# Nanobody mutations against a bacterial DUF4160 domain-containing protein

Target, a bacterial DUF4160 domain-containing protein: MTHPQPGLEEDDLFLMANLSPARTGLPFVVWISPRGNAQHDIRVKVSRGPAAHNFVTVALRPLRVIGGELSAQDLELLRRWVELNWDVLRGYWDGSIQYTEDAIAQLRSIA

Starting nanobody (both chains are numbered sequentially): QVQLQESGGGLVQAGGSLRLSCAASGNTRRLWNLGWYRQAPGKEREFVAAINWDGLYMYADSVKGRFTISRDNAKNTVYLQMNSLKPEDTAVYYCASESSHYWGQGTQVTVSS

Computed backbone of the complex, before any changes:
């Protein structure tokens, strides 16, 4: 049986953990994932609501927008959240934090 | 280990409605995203809808406005209310968790014209 093992794009959004503003303190939804089969380094996606459209893709090392647009203010907020949570985000990406609930339990809010 | 059990599939005429359920059991502390994929004969599996523990939901474009996903965390159960069904919605519907670590066995939905 074949499980979805796609890249971190489009139809794989169900496979990403989406984090609401209430959990992160950010004014947008952040989507995180493990590396899986990705050939790139750690990234996150940002959206303004629950819809799986109009994502902004942000590389985390170094921090920069690589798809879509994010204001300088919003990128600075994301930077603060990423710095606060770097070990957890890396662990989830690298697989040392295997389960999504364990990663989410360790993530801290900037609020 | 988590087990996912789908129910609620069946045969329905176009324009009709069905409600699918997915009950999670076993070592279920908190499954973050739970939701639905579907696979029609001869087609690739496609995302349908998902909802996370906090109630943040998402839908595939093909089902927006017709399907509603909801979740009862106390029962570890996710529901998919499917309204205005079309023949193209015919598929086996699978309940799944995020990261595809857990999958149900599937429930058949058949929409006749």
């Amino acid at each position: 049986m074949t499980h979805p093992q796609p890249g971190l794009e489009e139809d794989d959004l169900f496979l990403m953990a989406n984090l609401s503003p209430a959990r992160t303190g950010l004014p947008f939804v952040v989507w995180i994932s493990p590396r899986g089969n990705a050939q790139h380094d750690i990234r996150v996606k940002v959206s303004r609501g629950p819809a799986a459209h109009n994502f902004v893709t942000v590389a985390l090392r170094p921090l920069r927008v690589i798809g879509g647009e994010l204001s300088a203010q919003d990128l600075e907020l994301l930077r603060r959240w990423v710095e606060l949570n770097w070990d957890v985000l890396r662990g989830y990406w690298d697989g040392s934090i295997q389960y999504t609930e364990d990663a989410i339990a360790q993530l801290r809010s900037i609020a | 280990q988590v087990q996912l059990q789908e129910s609620g599939g069946g045969l329905v005429q176009a324009g009709g409605s069905l409600r699918l359920s997915c009950a999670a059991s076993g070592n279920t502390r908190r499954l973050w995203n739970l939701g639905w994929y579907r696979q029609a004969p001869g087609k690739e599996r496609e995302f349908v809808a998902a909802i996370n523990w906090d109630g943040l939901y998402m839908y595939a474009d093909s089902v927006k406005g017709r399907f509603t996903i909801s979740r009862d965390n106390a029962k570890n159960t996710v529901y998919l209310q499917m309204n205005s069904l079309k023949p193209e919605d015919t598929a086996v519907y699978y309940c799944a968790s995020e990261s595809s670590h857990y999958w149900g066995q599937g429930t058949q939905v058949t929409v006749s014209s």

All structures and binding effects described here are computed, and none has been measured.

## Around the target's Asn18 and Phe14

Step 1 puts p.Asn52Asp into CDR2 of the starting design, and predicted affinity is far lower. The binder's Asn52 rests against the target's strand residue Asn18, hydrogen bonding to both its side chain and its backbone. The mutant cannot be placed reliably on the target. Aspartate has nearly the same shape, so the likely problem is the exchange of a hydrogen-bond donor for a negative charge.

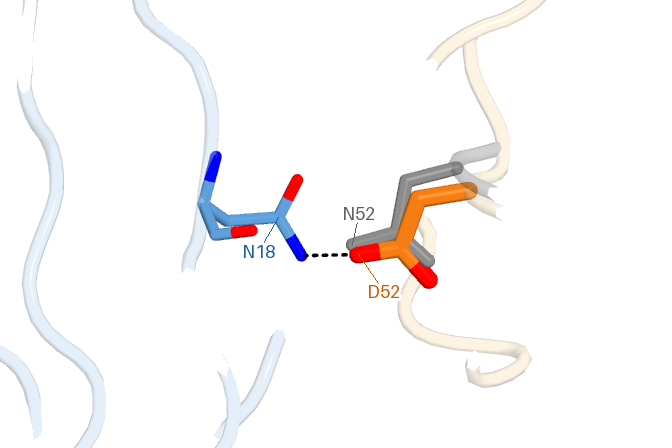
The binder's p.Asn52Asp beside target Asn18, with the old side chain in gray, the new one in orange and target residues in blue. Here and below, any dashes link polar atoms that lie close in one sampled model; the text goes by what most predictions agree on, which may be fewer bonds.

Step 2, p.Trp32Phe in CDR1, gives a poorer predicted binder than the baseline, still the starting design. The binder's Trp32 lies against target Ala17, Asn18, Leu19, Arg23, Thr100 and Ile104, and hydrogen bonds to Asn18. Phenylalanine is smaller and lacks the indole NH, which may be why no clear binding mode emerges in this background.

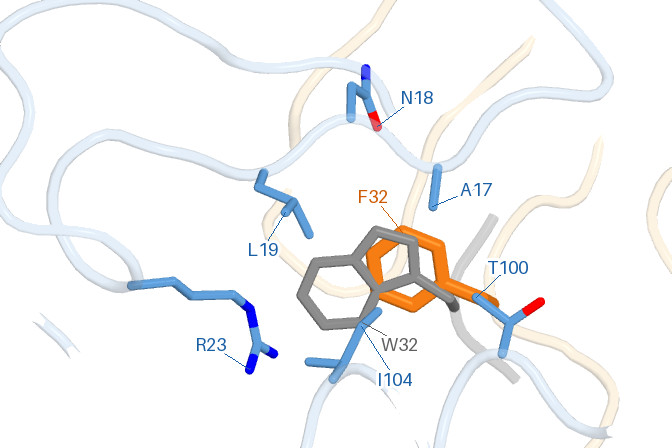
The p.Trp32Phe mutation with target Ala17, Asn18, Leu19, Arg23, Thr100 and Ile104.

Step 3 combines p.Arg30Met and p.Asn33Arg in CDR1 with p.Leu56Val in CDR2. Predicted affinity is much lower. In the baseline, binder Arg30 only grazes target Glu101, Asn33 hydrogen bonds to target Asn18 and the Met16 backbone, and Leu56 covers target Asn18, Val29 and Pro50. The mutant's placement is uncertain. A long arginine may not fit where Asn33 sits, but the three effects cannot be separated.

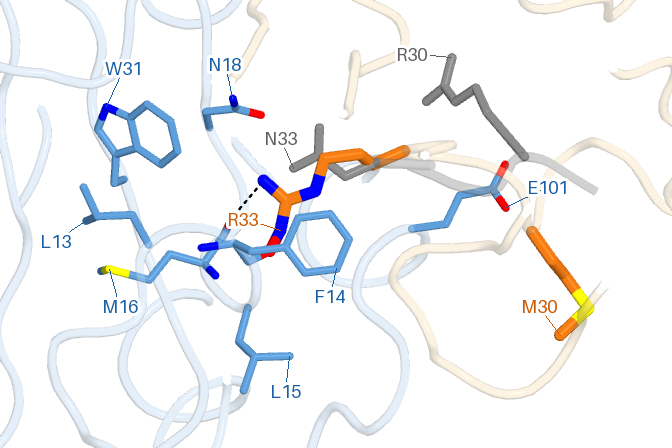
The p.Asn33Arg and p.Arg30Met mutations with target Leu13, Phe14, Leu15, Met16, Asn18, Trp31 and Glu101.

Step 4 makes p.Leu34Met in CDR1 and yields a better predicted binder. Leucine and methionine alike only brush the target's Phe14, so the contacts do not explain the gain. Met34 is carried forward in the new baseline.

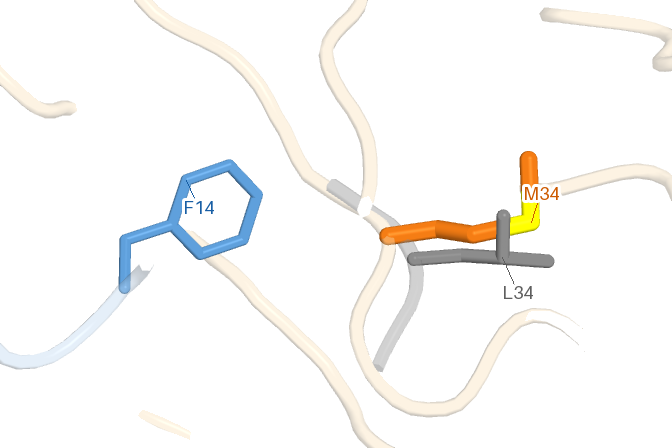
The p.Leu34Met mutation near target Phe14.

Step 5 repeats p.Trp32Phe, now alongside Met34, and predicted affinity is far lower than the baseline's. Here the binder's Trp32 contacts target Ala17, Arg23, Thr100 and Ile104 and keeps its hydrogen bonds to Asn18. With phenylalanine the complex is again ill defined, suggesting that the smaller ring, introduced alone, cannot sustain this arrangement.

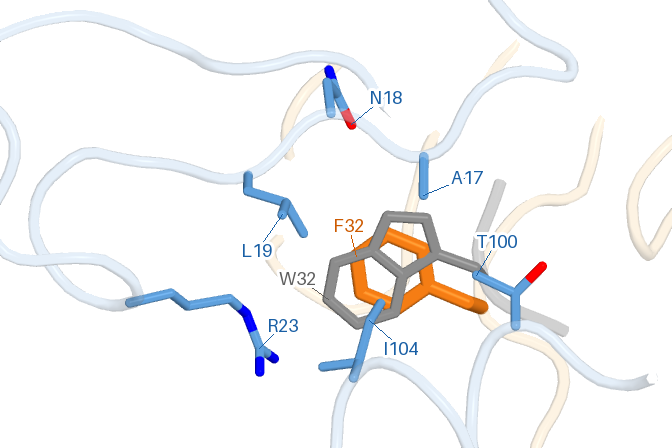
The p.Trp32Phe mutation among target Ala17, Asn18, Leu19, Arg23, Thr100 and Ile104.

## The CDR3 and CDR2 faces

With p.Glu98Leu in CDR3, step 6 produces a poorer predicted binder. The binder's Glu98 hydrogen bonds to target Thr100, whereas leucine leans on target Leu13 and Phe14. The nanobody shifts: its His101 meets target Phe14 and Leu15, its Trp103 reaches Phe14, and its Ala50 leaves that ring. The added nonpolar contact apparently does not repay the lost hydrogen bond and the displacement.

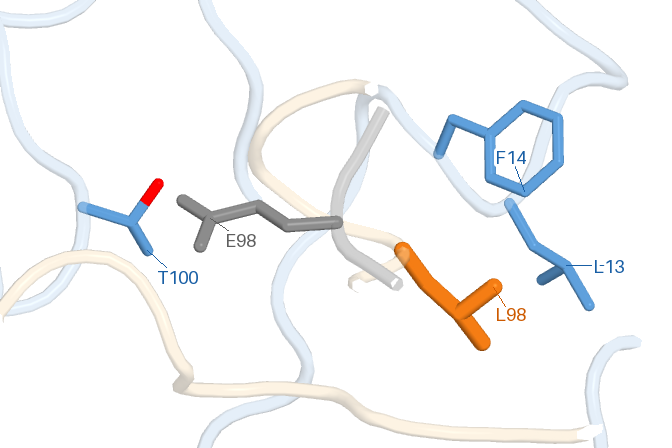
The p.Glu98Leu mutation with target Leu13, Phe14 and Thr100.

Step 7 brings together p.Asn52Ile and p.Leu56Gln in CDR2 and p.Ser99Arg in CDR3, for a much poorer predicted binder. Isoleucine cannot reproduce the side-chain hydrogen bonds from binder Asn52 to target Asn18. Glutamine puts a polar group where Leu56 lies against target Asn18, Ser20, Val29 and Pro50, and arginine adds bulk where Ser99 skims target Phe14 and Leu15. No dependable complex is predicted, and any of the three could contribute.

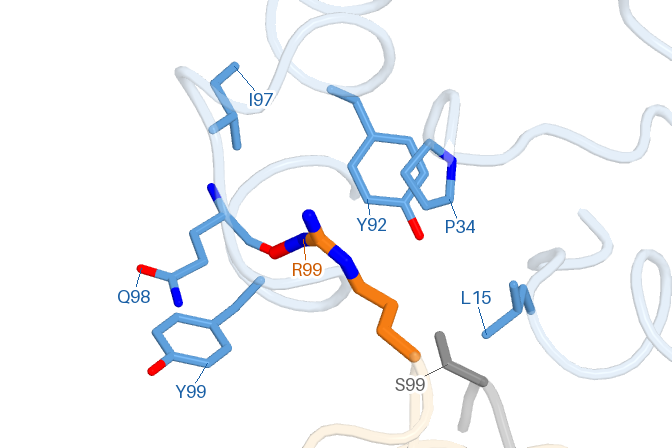
The p.Ser99Arg mutation with target Leu15, Pro34, Tyr92, Ile97, Gln98 and Tyr99.

In step 8, p.Leu56Pro, p.Met58Tyr and p.Ser99Ile together leave predicted affinity far lower. Binder Pro56 keeps none of leucine's contacts consistently. Tyr58 lies on target Pro50 and Ala51, where Met58 lay on target Trp31, and Ile99 hardly reaches target Phe14. As the nanobody moves, its Asn52 loses packing and the backbone hydrogen bond at target Asn18, and its Arg30 backbone releases target Glu101. A disturbed CDR2 is a plausible cause, though this step isolates no mutation.

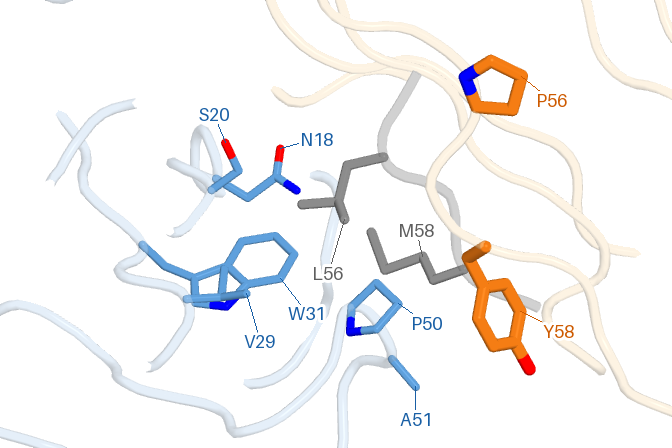
The p.Met58Tyr and p.Leu56Pro mutations with target Asn18, Ser20, Val29, Trp31, Pro50 and Ala51.

## The target's acidic helix and Pro50 loop

Step 9 introduces p.Arg29Ile in CDR1, and the result is a far poorer predicted binder. In the baseline, which still differs from the start only by Met34, binder Arg29 lies along target Tyr99 and Glu101 and forms salt bridges with Glu101 and Asp102. The isoleucine mutant has no well-defined position on the target. A short, uncharged side chain probably suits this acidic helix badly.

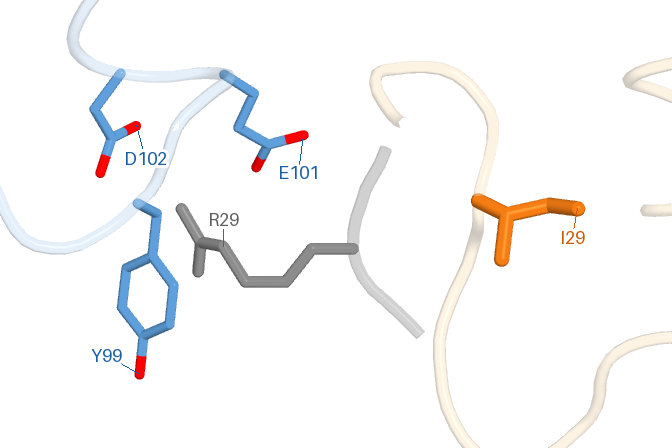
The p.Arg29Ile variant laid onto the earlier design's pose, with target Tyr99, Glu101 and Asp102.

Predicted affinity is higher after step 10, p.Tyr59Asn in CDR2. The binder's Tyr59 makes only glancing contact with target Ala51, while Asn59 forms a backbone-to-backbone hydrogen bond with target Pro50. Binder Phe47 gains contact with target Leu13, and binder Asp54 stops packing against target Arg23. Because the new bond uses the main chain, the smaller residue may help by letting the loop settle closer. Asn59 joins Met34 in the baseline.

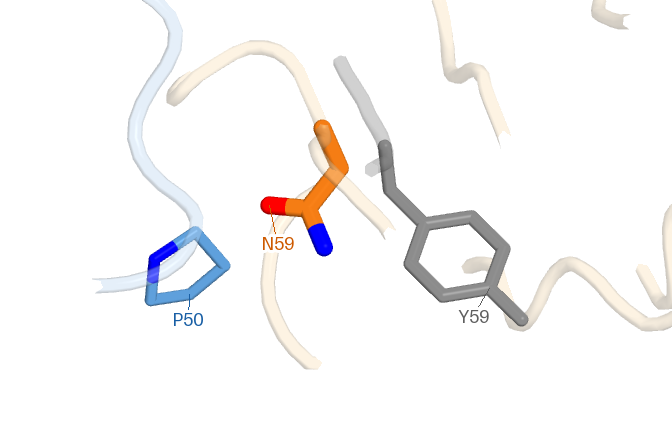
The p.Tyr59Asn mutation beside target Pro50.

Step 11 applies p.Arg29Lys, p.Trp32Phe and p.Met58Tyr, giving a better predicted binder. The nanobody sits differently. Its Lys29 only skims target Glu101, giving up arginine's salt bridges. Phe32 keeps target Ala17 and Ile104, drops the hydrogen bonds to Asn18 and moves against Glu101, which now hydrogen bonds to the binder backbone at Leu31 and Phe32.

Binder Met58 had touched target Leu13, Trp31, Pro50, Ala52 and Phe55. Tyr58 keeps Leu13 and Trp31 and adds hydrogen bonds to the backbone of target Leu13 and Phe14, something methionine's side chain cannot readily do. Binder Asn33 trades its bond to target Asn18 for one to the Phe14 backbone, Leu56 gains contact with target Pro50, and Phe47 leaves target Leu13 and Ala52.

Phe32 lowers predicted affinity on its own, and Tyr58 also appears in the unfavorable step 8, so the gain seems to depend on context and cannot be assigned to one mutation. All three enter the baseline.

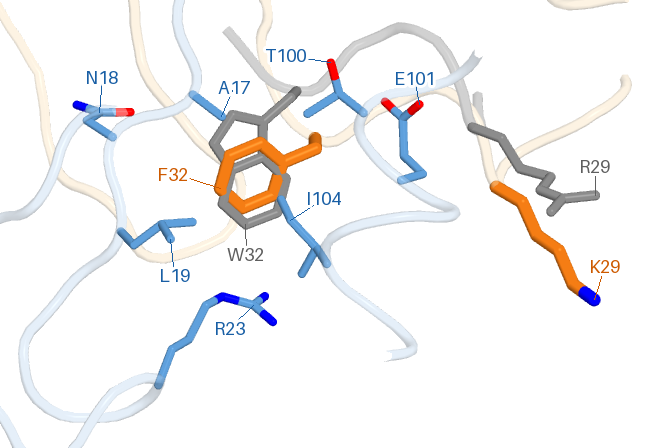
The p.Trp32Phe and p.Arg29Lys mutations with target Ala17, Asn18, Leu19, Arg23, Thr100, Glu101 and Ile104.

## CDR2 and the edge of CDR3

Step 12 takes p.Leu56Pro alone, and predicted affinity is much lower. The binder's Leu56 covers target Val29 and Pro50, and with proline the docking becomes unreliable. Proline shortens the side chain and constrains the backbone, either of which could matter. The valine and glutamine in earlier combinations also lack leucine's nonpolar reach.

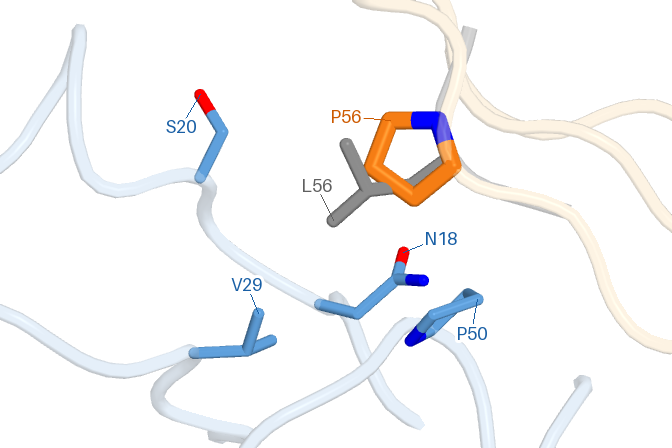
The p.Leu56Pro variant laid onto the earlier design's pose, with target Asn18, Ser20, Val29 and Pro50.

A far poorer predicted binder comes from step 13, p.Asn52Ile by itself. Binder Asn52 still hydrogen bonds to the side chain and backbone of target Asn18, and the mutant finds no convincing fit. Since both aspartate and isoleucine fare badly here, the site appears to need a small amide that can donate as well as accept hydrogen bonds.

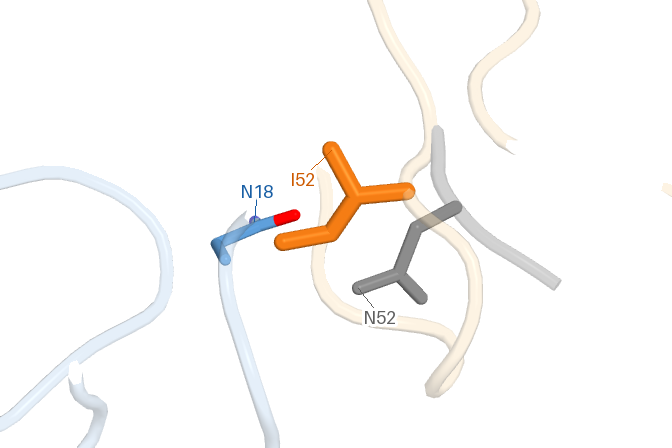
The p.Asn52Ile variant laid onto the earlier design's pose, with target Asn18.

Step 14, p.Tyr102Trp in CDR3, lowers predicted affinity. Neither ring makes lasting contact with the target. Elsewhere, binder Asn33 loses its hydrogen bond to the target's Phe14 backbone, Glu98 comes off Phe14, and Ser99 loses its bond to target Glu101. The larger ring may act indirectly, by nudging CDR3.

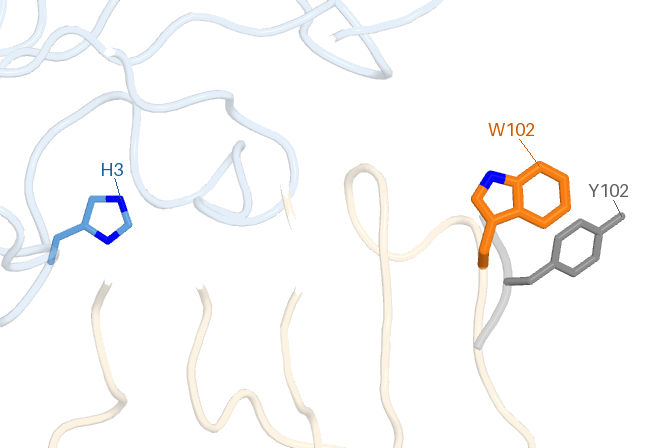
The p.Tyr102Trp mutation with target His3.

For p.Asp54Gly in CDR2, step 15, predicted affinity is far lower. The binder's Asp54 forms a salt bridge with Arg23 on a target helix, and the glycine mutant has no trustworthy placement. Losing the charge pair is the simplest explanation, although glycine may also loosen the loop that carries Asn52 and Leu56.

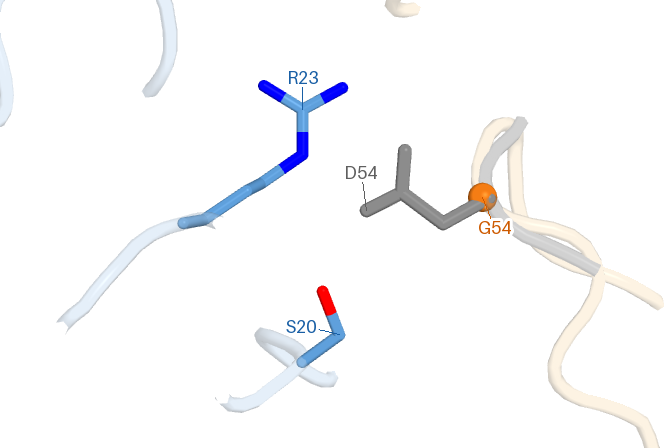
The p.Asp54Gly variant laid onto the earlier design's pose, with target Ser20 and Arg23.

## CDR1 beside the target's Glu101 and Asp102

Step 16 reverses a CDR1 charge with p.Arg30Glu, making a much poorer predicted binder. In this baseline it is binder Arg30 that forms a salt bridge with target Asp102, while resting on target Tyr99. Glutamate keeps only the Tyr99 contact. Binder Lys29 moves onto Tyr99 and takes over the bridge, but the backbone bonds from Leu31 and Phe32 to target Glu101 disappear, as does Glu98's contact with target Phe14. Repulsion from the acidic helix is the likely cause.

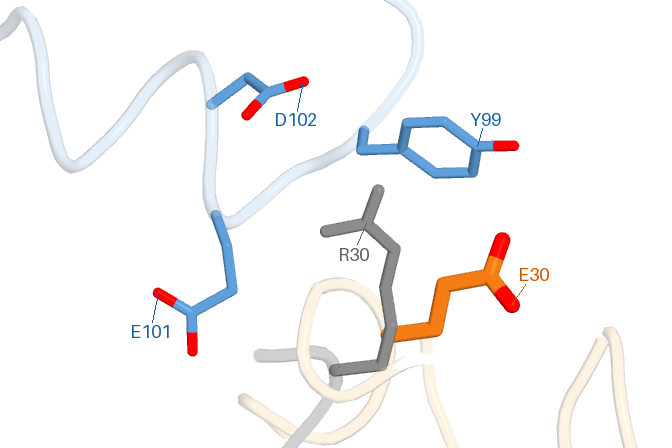
The p.Arg30Glu mutation with target Tyr99, Glu101 and Asp102.

Step 17 uses the shorter acid, p.Arg30Asp, and predicted affinity is again far lower. Binder Asp30 stays on target Tyr99, and Lys29 again replaces Arg30 as the partner of target Asp102. Binder Phe32 gains target Thr100, while Ser99 loses its bond to target Glu101. The two acids disturb different contacts, which points to their shared charge as the problem.

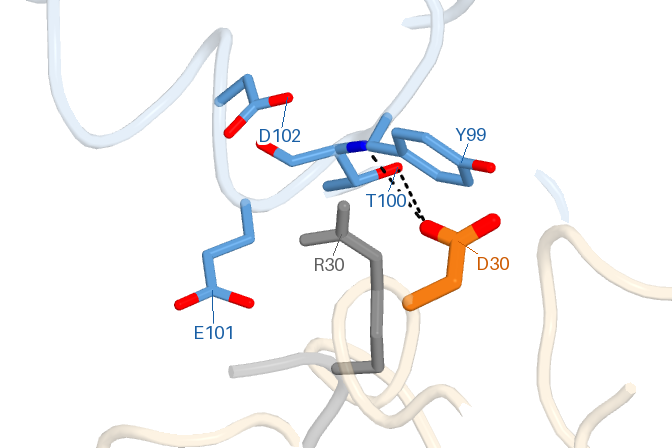
The p.Arg30Asp mutation with target Tyr99, Thr100, Glu101 and Asp102.

Step 18 makes p.Phe32Ala, and the mutant is a far poorer predicted binder. The binder's Phe32 spans Ala17 on the target's strand and Glu101 and Ile104 on its helix, with a backbone hydrogen bond to Glu101. With alanine, no binding mode is predicted with confidence. Tryptophan and phenylalanine can each serve in a suitable background, but a methyl group probably leaves too much of this space empty.

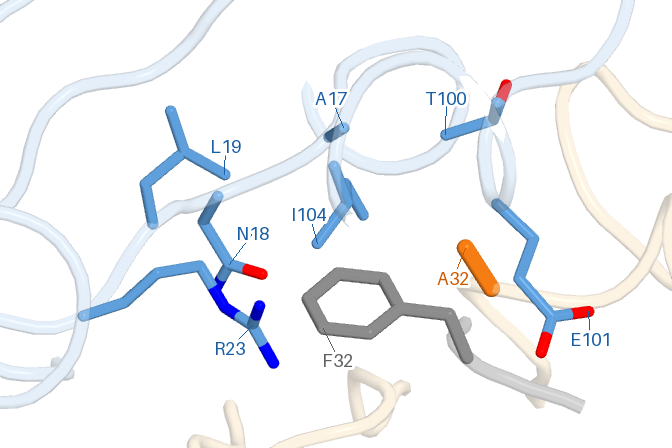
The p.Phe32Ala mutation with target Ala17, Asn18, Leu19, Arg23, Thr100, Glu101 and Ile104.

## The overall design and the target's preferences

The best design is the baseline from step 11, carrying p.Arg29Lys, p.Trp32Phe, p.Leu34Met, p.Met58Tyr and p.Tyr59Asn. Its predicted affinity is far higher than the starting design's, and its interface is modelled with confidence.

Final nanobody: QVQLQESGGGLVQAGGSLRLSCAASGNTKRLFNMGWYRQAPGKEREFVAAINWDGLYYNADSVKGRFTISRDNAKNTVYLQMNSLKPEDTAVYYCASESSHYWGQGTQVTVSS

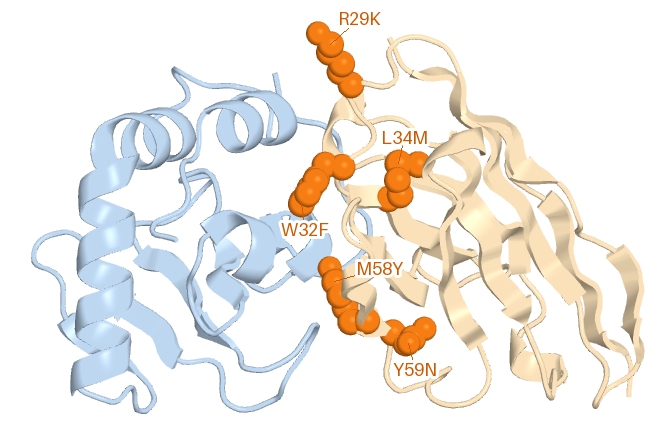
The whole final complex, with the target in pale blue, the binder in pale orange and side chains that differ from the start as orange spheres.

In CDR1, the predictions favor positive charge facing the target's Glu101 and Asp102, supplied here by Lys29 and Arg30, with Arg30 making the salt bridge. Position 32 needs an aromatic ring against target Ala17 and Ile104. Phenylalanine is favored only in the combination with Lys29 and Tyr58.

In CDR2, they favor an amide at 52 for target Asn18, an acid at 54 for target Arg23, and leucine at 56 over target Val29 and Pro50. Tyr58 pairs ring packing on target Leu13 and Trp31 with hydrogen bonds to the target backbone. Asn59 and, in CDR1, Met34 each raise predicted affinity with little direct side-chain contact.

The target's Phe14 is surrounded by binder Asn33, Tyr37, Ala50, Ala96 and Glu98. Hydrogen bonds frame this packing: binder Asn33 to the target's Phe14 and Met16 backbone, Tyr37 to target Asp12, Glu98 to target Thr100, and Ser99 to target Glu101. Glu98 is preferred over leucine in the one background compared, although it ends up near the like-charged Glu101.

The predictions argue against acids at binder position 30, isoleucine at 29, alanine at 32, aspartate or isoleucine at 52, glycine at 54, proline at 56 and tryptophan at 102. Above all, they disfavor replacing a matched charge or hydrogen bond with nonpolar bulk alone.